Designing a minibinder for a Vibrio crassostreae DUF2913 protein

The binder covers a stretch of strands, neighbouring loops and a bit of helix on a DUF2913 family protein from Vibrio crassostreae, a surface where hydrophobic and polar side chains lie together.

The target sequence, which may be one domain of the protein: AIESQNDVDKLYALLERFEKSGLETKLIEETPKQEMDVIYIDRAHIDNCFDNKNRQIAPISLFIHTNELDRFTECLTTQPYFTFELCQASEELNNYHYQLHPISEPDWLSHTV

The starting design, a 63-residue minibinder: MITIEDVEKKFGKGIRLLLSVEKNGITEFIFLYEGDPVIVLLDEKKDKFYIWNYDTKKYELVN

Computed backbone of the complex, before any changes:
Amino acid sequence: AIESQNDVDKLYALLERFEKSGLETKLIEETPKQEMDVIYIDRAHIDNCFDNKNRQIAPISLFIHTNELDRFTECLTTQPYFTFELCQASEELNNYHYQLHPISEPDWLSHTV
Amino acid sequence: MITIEDVEKKFGKGIRLLLSVEKNGITEFIFLYEGDPVIVLLDEKKDKFYIWNYDTKKYELVN
Repeated sequence: AIESQNDVDKLYALLERFEKSGLETKLIEETPKQEMDVIYIDRAHIDNCFDNKNRQIAPISLFIHTNELDRFTECLTTQPYFTFELCQASEELNNYHYQLHPISEPDWLSHTV
Repeated sequence: MITIEDVEKKFGKGIRLLLSVEKNGITEFIFLYEGDPVIVLLDEKKDKFYIWNYDTKKYELVN
């Protein structure tokens, strides 16, 4: 059983959900040409998004190239790990920039009555 | 003709190309500049390039 998840673990869990839905995730490499149905993440950026305790301290950028955006957004709207924001879109090129934001409030706001 | 070198001149030596894609005479470049993405559209047909403005949420013509 999973005892706890830090924010890095949450990112990997989200990437796994994307891959189960048929979207590939890749770290950006020296060859910049984008492939269809791939989610790209820059390693240097990711290293700066987390502190030394693996807590998220900056928005995480995902660069998505796909003509199946509904598949991507379905994964985002149903996942419990992050809030998210569409920052840029080039529909004619099937390119999108999303940011993942931490769910920053302590759990005490989620308690009703 | 406007090229990727024109983008690099505008931002200087601190810019790094991350990703590119081309379709129908339009190329989009995603650069990293001082930790932030800079997204550029090069339209070969019109010989113009645009930069995405994250504040206005629009591509803005350069030059």

Nothing here is measured: the structures are computed, and the effect of each mutation is inferred from how a predictive model judges the interface. Every variant is made from the running best and compared with it. Mutations always refer to the binder.

1. Q: What do Leu17Trp and Leu19Met, both in the first strand, do to the starting design? A: The pair is predicted to be strongly deleterious. Leu17 rests against target Pro32, whereas tryptophan finds no lasting partner. Met19 keeps the leucine's contacts with target Ile28, Gln34, Tyr40 and Phe63, and binder Val21 gains contact with target His65. The lost proline contact may matter, as may methionine's greater flexibility.

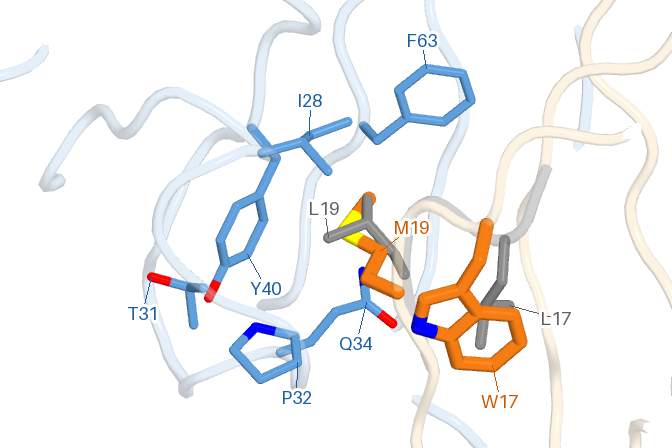
Leu17Trp and Leu19Met near target Ile28, Pro32, Tyr40 and Phe63, with old side chains in gray, new ones in orange and target residues in blue. The close-ups each come from a single predicted structure, whose polar contacts are dashed; the text counts only contacts that most of the models share.

2. Q: How does the binder fare with Ile30Val in the second strand and Tyr54Asp in a loop? A: The predicted loss is large, and the model cannot place the variant reliably. In the running best, Ile30 meets target Phe63, while Tyr54 lies against target Cys87, Gln88 and His97 and hydrogen-bonds to the histidine. Both replacements are smaller, and aspartate puts a charge where a broad ring was, which plausibly undermines the fit.

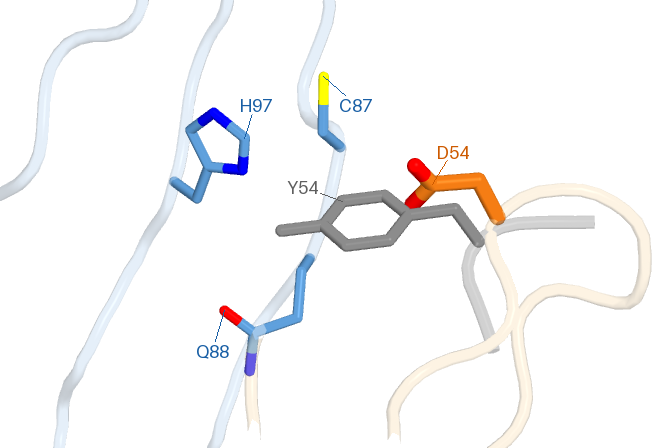
Tyr54Asp beside target Cys87, Gln88 and His97.

3. Q: What follows from Leu19Lys and Val21Ala in the first strand? A: This variant is predicted to bind far more weakly, with no trustworthy arrangement of the complex. Leu19 normally sits among target Ile28, Gln34, Tyr40 and Phe63, a largely hydrophobic site where a lysine's charge would probably be costly. Val21 only grazes the target, though its shortening may contribute.

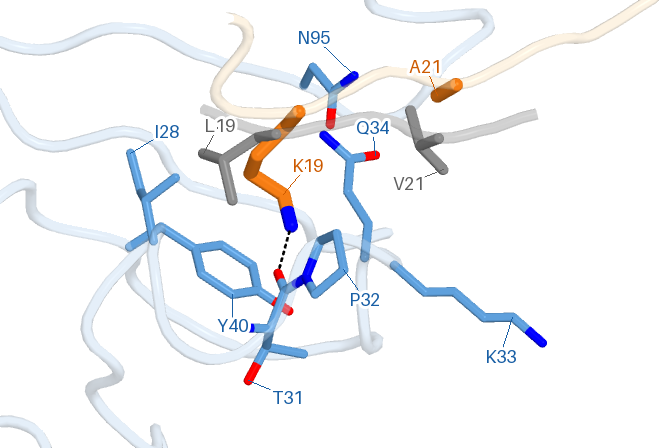
Leu19Lys and Val21Ala with target Ile28, Gln34, Tyr40 and Asn95.

4. Q: And Leu19Phe, paired with Ile26Leu in the second strand? A: These are predicted to be highly damaging. Phe19 reaches the same target residues as leucine, and position 26 stays at the margin near target Leu93. However, binder Ser20 loses its backbone hydrogen bond to target Gln34, and binder Tyr54 its contact with target Gln88. The larger ring may be nudging the binder out of position.

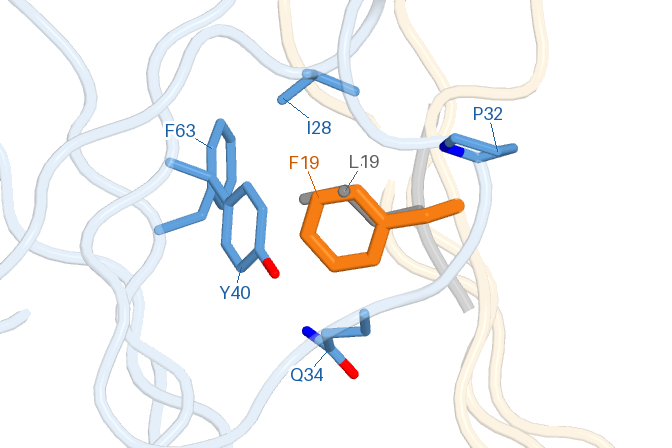
Leu19Phe among target Ile28, Gln34, Tyr40 and Phe63.

5. Q: What is the effect of Ile15Pro and Arg16Lys, where a loop enters the first strand? A: The change is predicted to be neutral, and the starting design remains the running best. Neither residue at position 15 holds onto the target. Arg16 forms a salt bridge with target Asp42 that Lys16 does not maintain here, suggesting that this particular bridge contributes little.

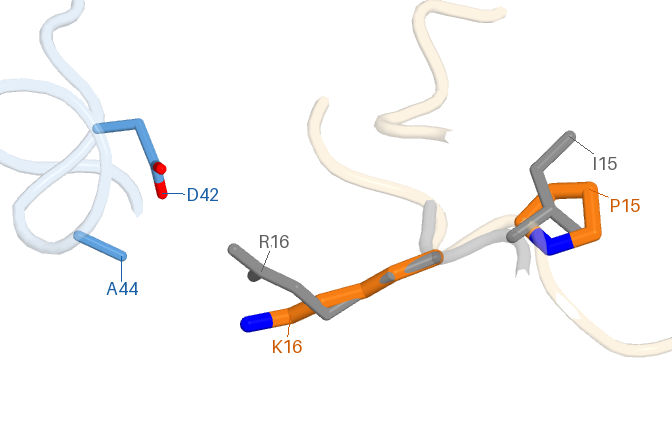
Ile15Pro and Arg16Lys near target Asp42 and Ala44.

6. Q: What happens with Ile30Thr and Tyr54Ile? A: A large loss is predicted. Thr30 still meets target Phe63, but Ile54 merely brushes target Gln99, giving up the tyrosine's contacts with target Cys87, Gln88 and His97. Isoleucine has neither a flat ring nor a hydrogen-bonding group, so position 54 is the likelier cause.

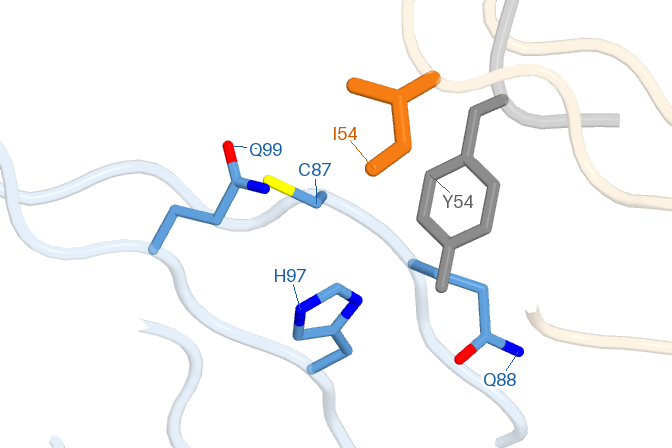
Tyr54Ile with target Cys87, Gln88, His97 and Gln99.

7. Q: How does Arg16Lys do alongside Ser20Glu, further down the same strand? A: The combination is predicted to be severely deleterious. This time Lys16 keeps the bridge to target Asp42. Ser20 makes backbone hydrogen bonds with target Pro32 and Gln34; Glu20 leans on the proline but loses the Gln34 bond. Binder Tyr54 also leaves target Gln88, while binder Leu32 gains target His45. Since Arg16Lys appeared in a neutral variant, suspicion falls on the glutamate.

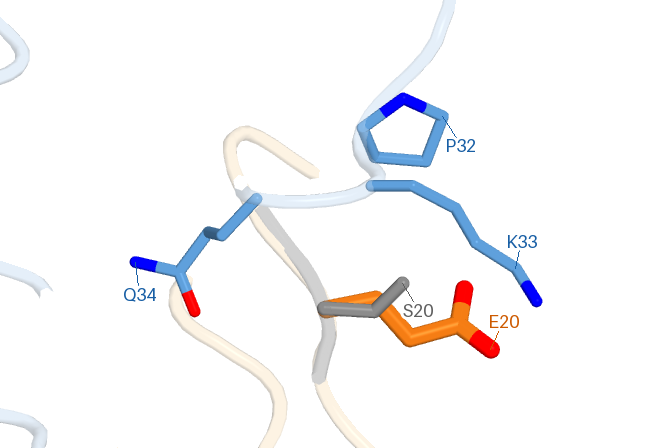
Ser20Glu beside target Pro32, Lys33 and Gln34.

8. Q: What if Ser20Glu comes with Glu28Asp, in the second strand? A: The binder is predicted to bind more weakly. Glu20 keeps both backbone bonds and touches target Pro32. Asp28, like the glutamate it replaces, hydrogen-bonds to target Ser90 and Asn95 and contacts target Leu93. Binder Val21 even gains target His65 and Asn95, so the contacts do not explain the decline.

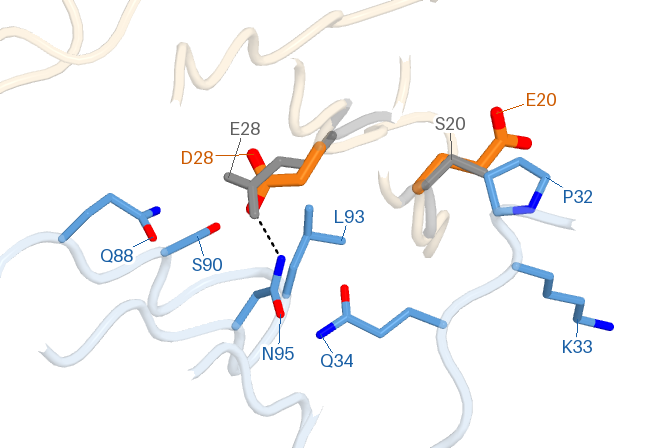
Ser20Glu and Glu28Asp with target Pro32, Gln34, Ser90, Leu93 and Asn95.

9. Q: What comes of Glu22Met in the first strand and Pro37Lys in the third? A: They are predicted to be very damaging, leaving the binder's placement uncertain. Glu22 has no regular partner on the target, but Pro37 nestles against target Phe63 and His97. A long, charged lysine is probably a poor substitute for a compact ring beside these aromatic side chains.

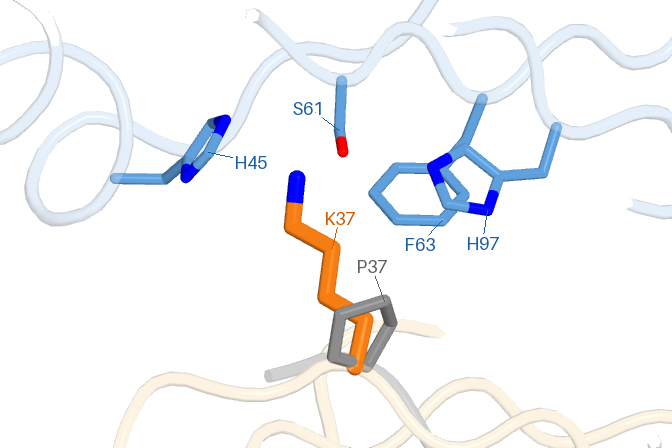
Pro37Lys near target Phe63 and His97, with the variant laid onto the earlier design's pose.

10. Q: How do Lys23Ile in the first strand and Tyr59Phe in the fifth turn out? A: Predicted binding is much weaker. Ile23 touches target Leu93 as lysine does. Phe59, however, lacks the hydroxyl with which tyrosine hydrogen-bonds to target Gln88 and Ser90, and only skims that area. Binder Tyr54 loses target Gln88 too. The missing hydroxyl is a reasonable explanation, though it is not tested alone.

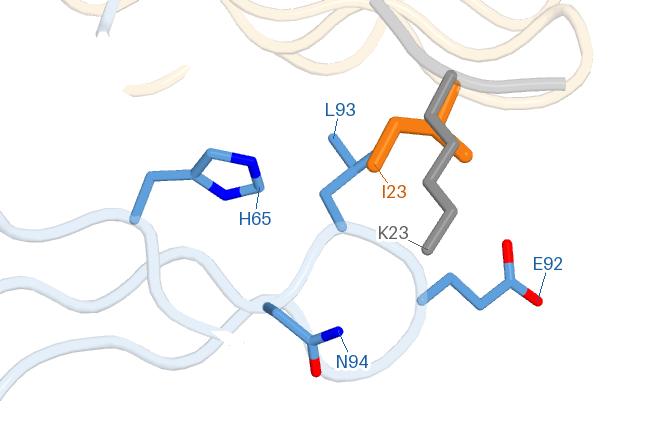
Lys23Ile with target His65, Glu92, Leu93 and Asn94.

11. Q: What about Lys23Tyr together with Trp52His in the fourth strand? A: The result is a large predicted loss, and the model settles on no dependable complex. In the running best, Lys23 touches target Leu93, while Trp52 lies against target Gln88 and hydrogen-bonds to the backbone of target Cys87. The smaller histidine may be unable to do both jobs, although the tyrosine could share the blame.

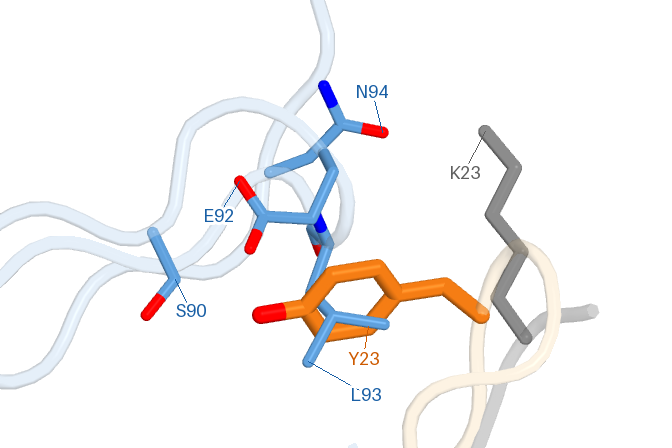
Lys23Tyr near target Glu92, Leu93 and Asn94, with the variant superimposed on the earlier design's pose.

12. Q: Where do Leu19Ile and Glu22Arg lead? A: This pair is predicted to be strongly deleterious, again without a reliable binding position. Glu22 has no persistent contact to lose, though its charge is reversed. Isoleucine branches nearer the backbone than leucine and may fit less well among target Ile28, Gln34, Tyr40 and Phe63. With methionine, lysine and phenylalanine also in losing variants, this site seems to care about shape as well as hydrophobicity.

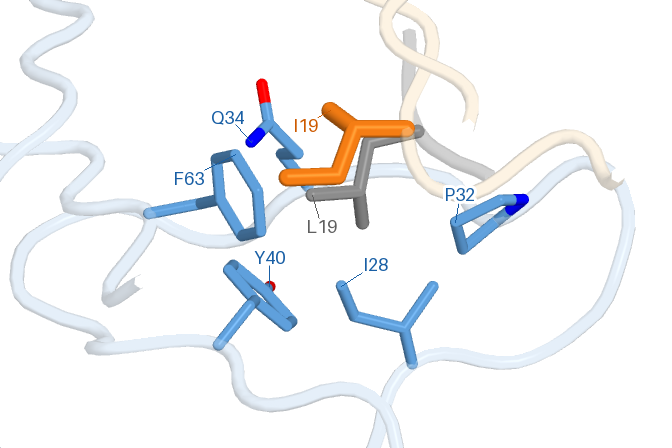
Leu19Ile with target Ile28, Gln34, Tyr40 and Phe63.

13. Q: What do Glu28Gln and Leu32Lys, both in the second strand, bring? A: They are predicted to be beneficial, and this variant becomes the running best. Gln28 keeps the hydrogen bonds to target Ser90 and Asn95 and the contact with target Leu93, and it also nestles against Asn95. Leu32 hardly reaches target Asp42, but Lys32 forms a salt bridge with it, while binder Arg16 and Leu18 let go of that aspartate. Binder Val21 gains target His65. The uncharged amide, the relocated bridge or both could account for the gain.

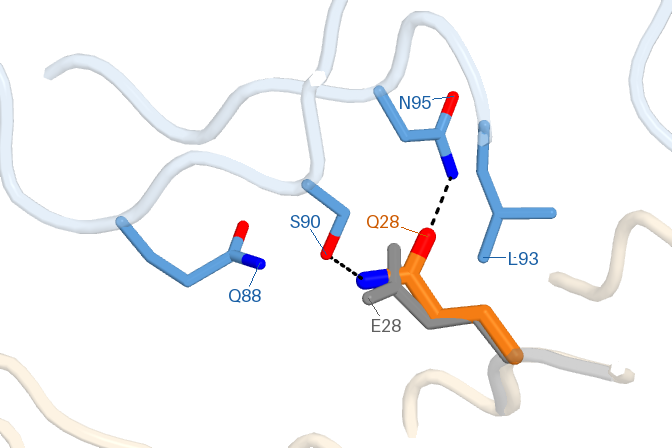
Glu28Gln beside target Gln88, Ser90, Leu93 and Asn95.

14. Q: With Gln28 and Lys32 carried forward, how do Pro37Met and Leu41Gln in the third strand fare? A: The predicted loss is large. Met37 still meets target Phe63, and Gln41 hydrogen-bonds to target Ser90, which leucine only grazes. Binder Val21 and Lys23 add contacts around target Leu93. But binder Gln28 loses its Ser90 bond and its close fit against target Asn95, and binder Lys57 loses a hydrogen bond to the backbone of target Leu86. The new bond may simply displace an existing one.

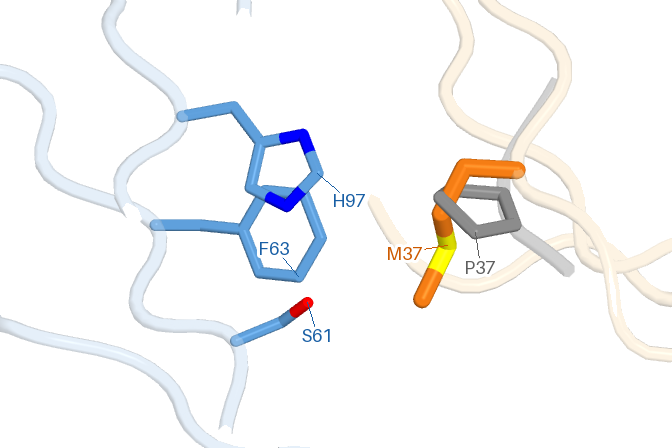
Pro37Met with target Ser61, Phe63 and His97.

15. Q: What is the outcome of Ser20Lys and Lys23Phe? A: The variant is predicted to bind far more weakly, and its position on the target is unresolved. In the running best, Ser20 bonds through its backbone to target Pro32 and Gln34, while Lys23 only skirts target Glu92, Leu93 and Asn94. A long side chain at position 20 may suit that stretch poorly, but the phenylalanine's part cannot be separated.

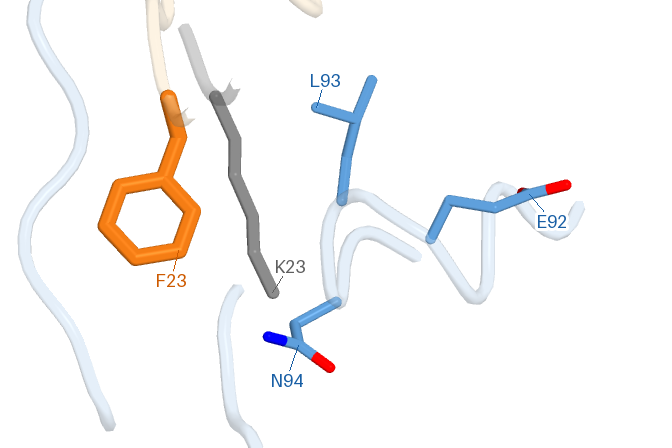
Lys23Phe near target Glu92, Leu93 and Asn94, with the variant placed on the earlier design's pose.

16. Q: How does the design respond to Glu22Asp and Tyr59His? A: These are predicted to be highly damaging. Position 22 stays at the fringe of target Leu93. His59 keeps the hydrogen bond to target Gln88 but not that to Ser90, and binder Lys57 loses its bond to the backbone of target Leu86. Taken with the phenylalanine variant, this suggests that both tyrosine's reach and its hydroxyl matter.

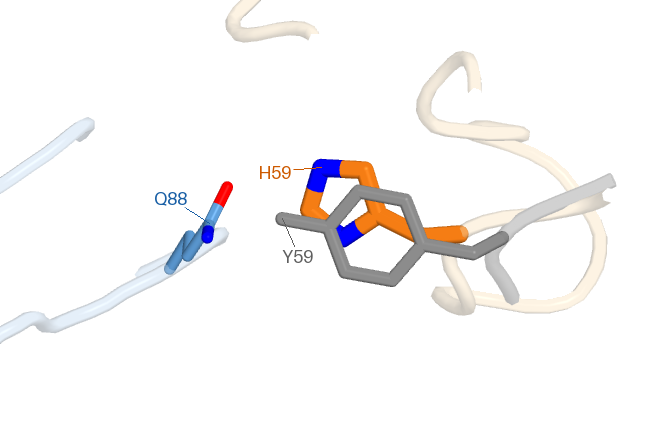
Tyr59His beside target Gln88, with the old binder laid onto the new pose.

17. Q: What happens with Leu17Phe and Ile30Ala? A: The pair is predicted to be severely deleterious. Phe17 loses target Pro32, as tryptophan did. Ala30 no longer reaches target Phe63, and binder Pro37 slips off that ring too. Binder Arg16, Val21 and Lys23 pick up target Asp42, Asn95 and Leu93 respectively, but these additions apparently cannot replace the hydrophobic contacts.

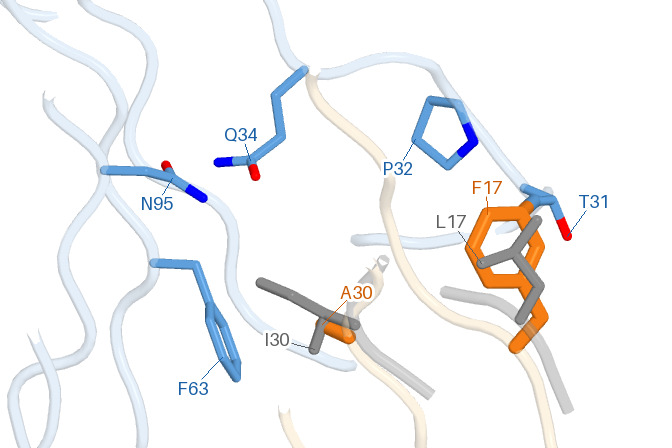
Leu17Phe and Ile30Ala with target Pro32, Gln34 and Phe63.

18. Q: And Ser20Tyr with Leu41His? A: Weaker binding is predicted. Tyr20 keeps the backbone bonds and lies against target Pro32 and Lys33, while His41 makes fuller contact with target Leu93 than leucine does. Yet binder Gln28 and Tyr59 both lose their hydrogen bonds to target Ser90. As with Gln41, a polar newcomer beside that serine may disturb its existing partners.

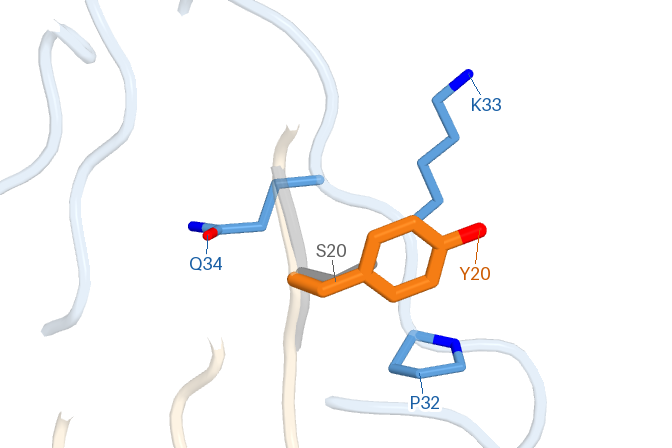
Ser20Tyr alongside target Pro32, Lys33 and Gln34.

19. Q: What do Ile30Thr and Val62Ala, the latter in a loop near the C-terminus, do? A: They are predicted to be advantageous, giving a new running best. Thr30 preserves the contact with target Phe63, and position 62 has no lasting contact before or after. Binder Val21 gains target Asn95, while binder Gln28 releases target Leu93. These small shifts do not clearly explain the gain or assign it to either mutation. They come with a threonine that also appeared in variant 6, which supports Tyr54Ile as the main problem there.

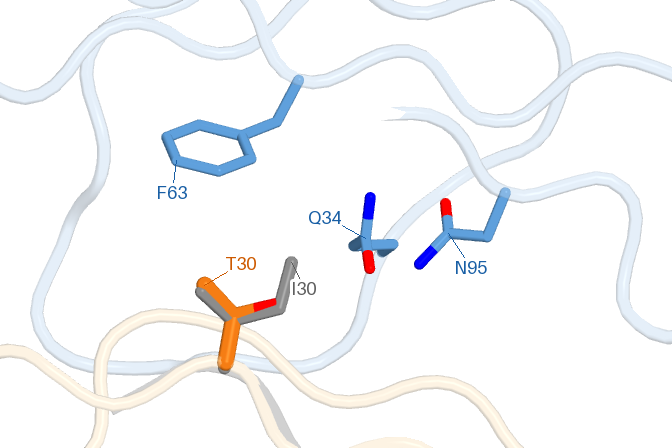
Ile30Thr with target Gln34, Phe63 and Asn95.

The best design overall carries Glu28Gln, Ile30Thr, Leu32Lys and Val62Ala. It is predicted to bind much more tightly than the starting design, with a confidently modelled interface.

Its sequence: MITIEDVEKKFGKGIRLLLSVEKNGITQFTFKYEGDPVIVLLDEKKDKFYIWNYDTKKYELAN

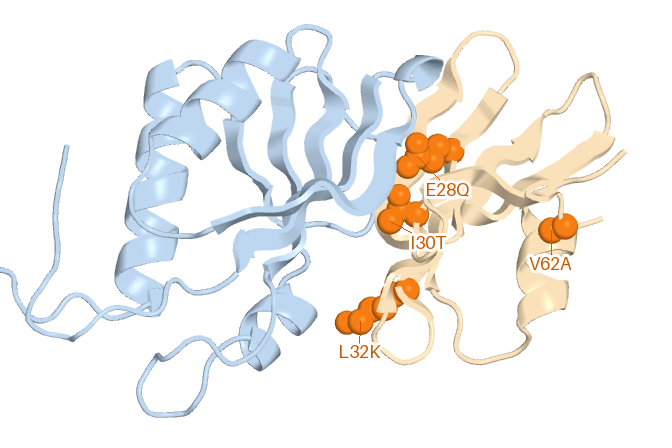
The whole final complex, with the target in pale blue, the binder in pale orange and side chains that differ from the start as orange spheres.

What does this target want from a binder? Because mutations came in pairs, preferences at single positions are inferences. Along the first strand, the predictions favor leucines at 17, 18 and 19 against the patch formed by target Ile28, Pro32, Tyr40 and Phe63, a small serine at 20 with its backbone bonded to target Pro32 and Gln34, and Val21 against target His65 and Asn95. Thr30 and the compact Pro37 also cover target Phe63.

Around target Cys87, Gln88, Ser90 and His97, the predictions favor aromatic side chains that can hydrogen-bond: Trp52, Tyr54 and Tyr59, supported by Ile39. Gln28 supplies an amide for target Ser90 and Asn95, while Lys32 and Lys57 pair with target Asp42 and Glu85.

The predictions argue against aromatic rings at 17, replacing Leu19 or Pro37, enlarging Ser20, cutting position 30 down to alanine, putting polar residues at 41, and trimming the aromatics at 52, 54 and 59. They favor keeping this arrangement intact over adding contacts at its expense.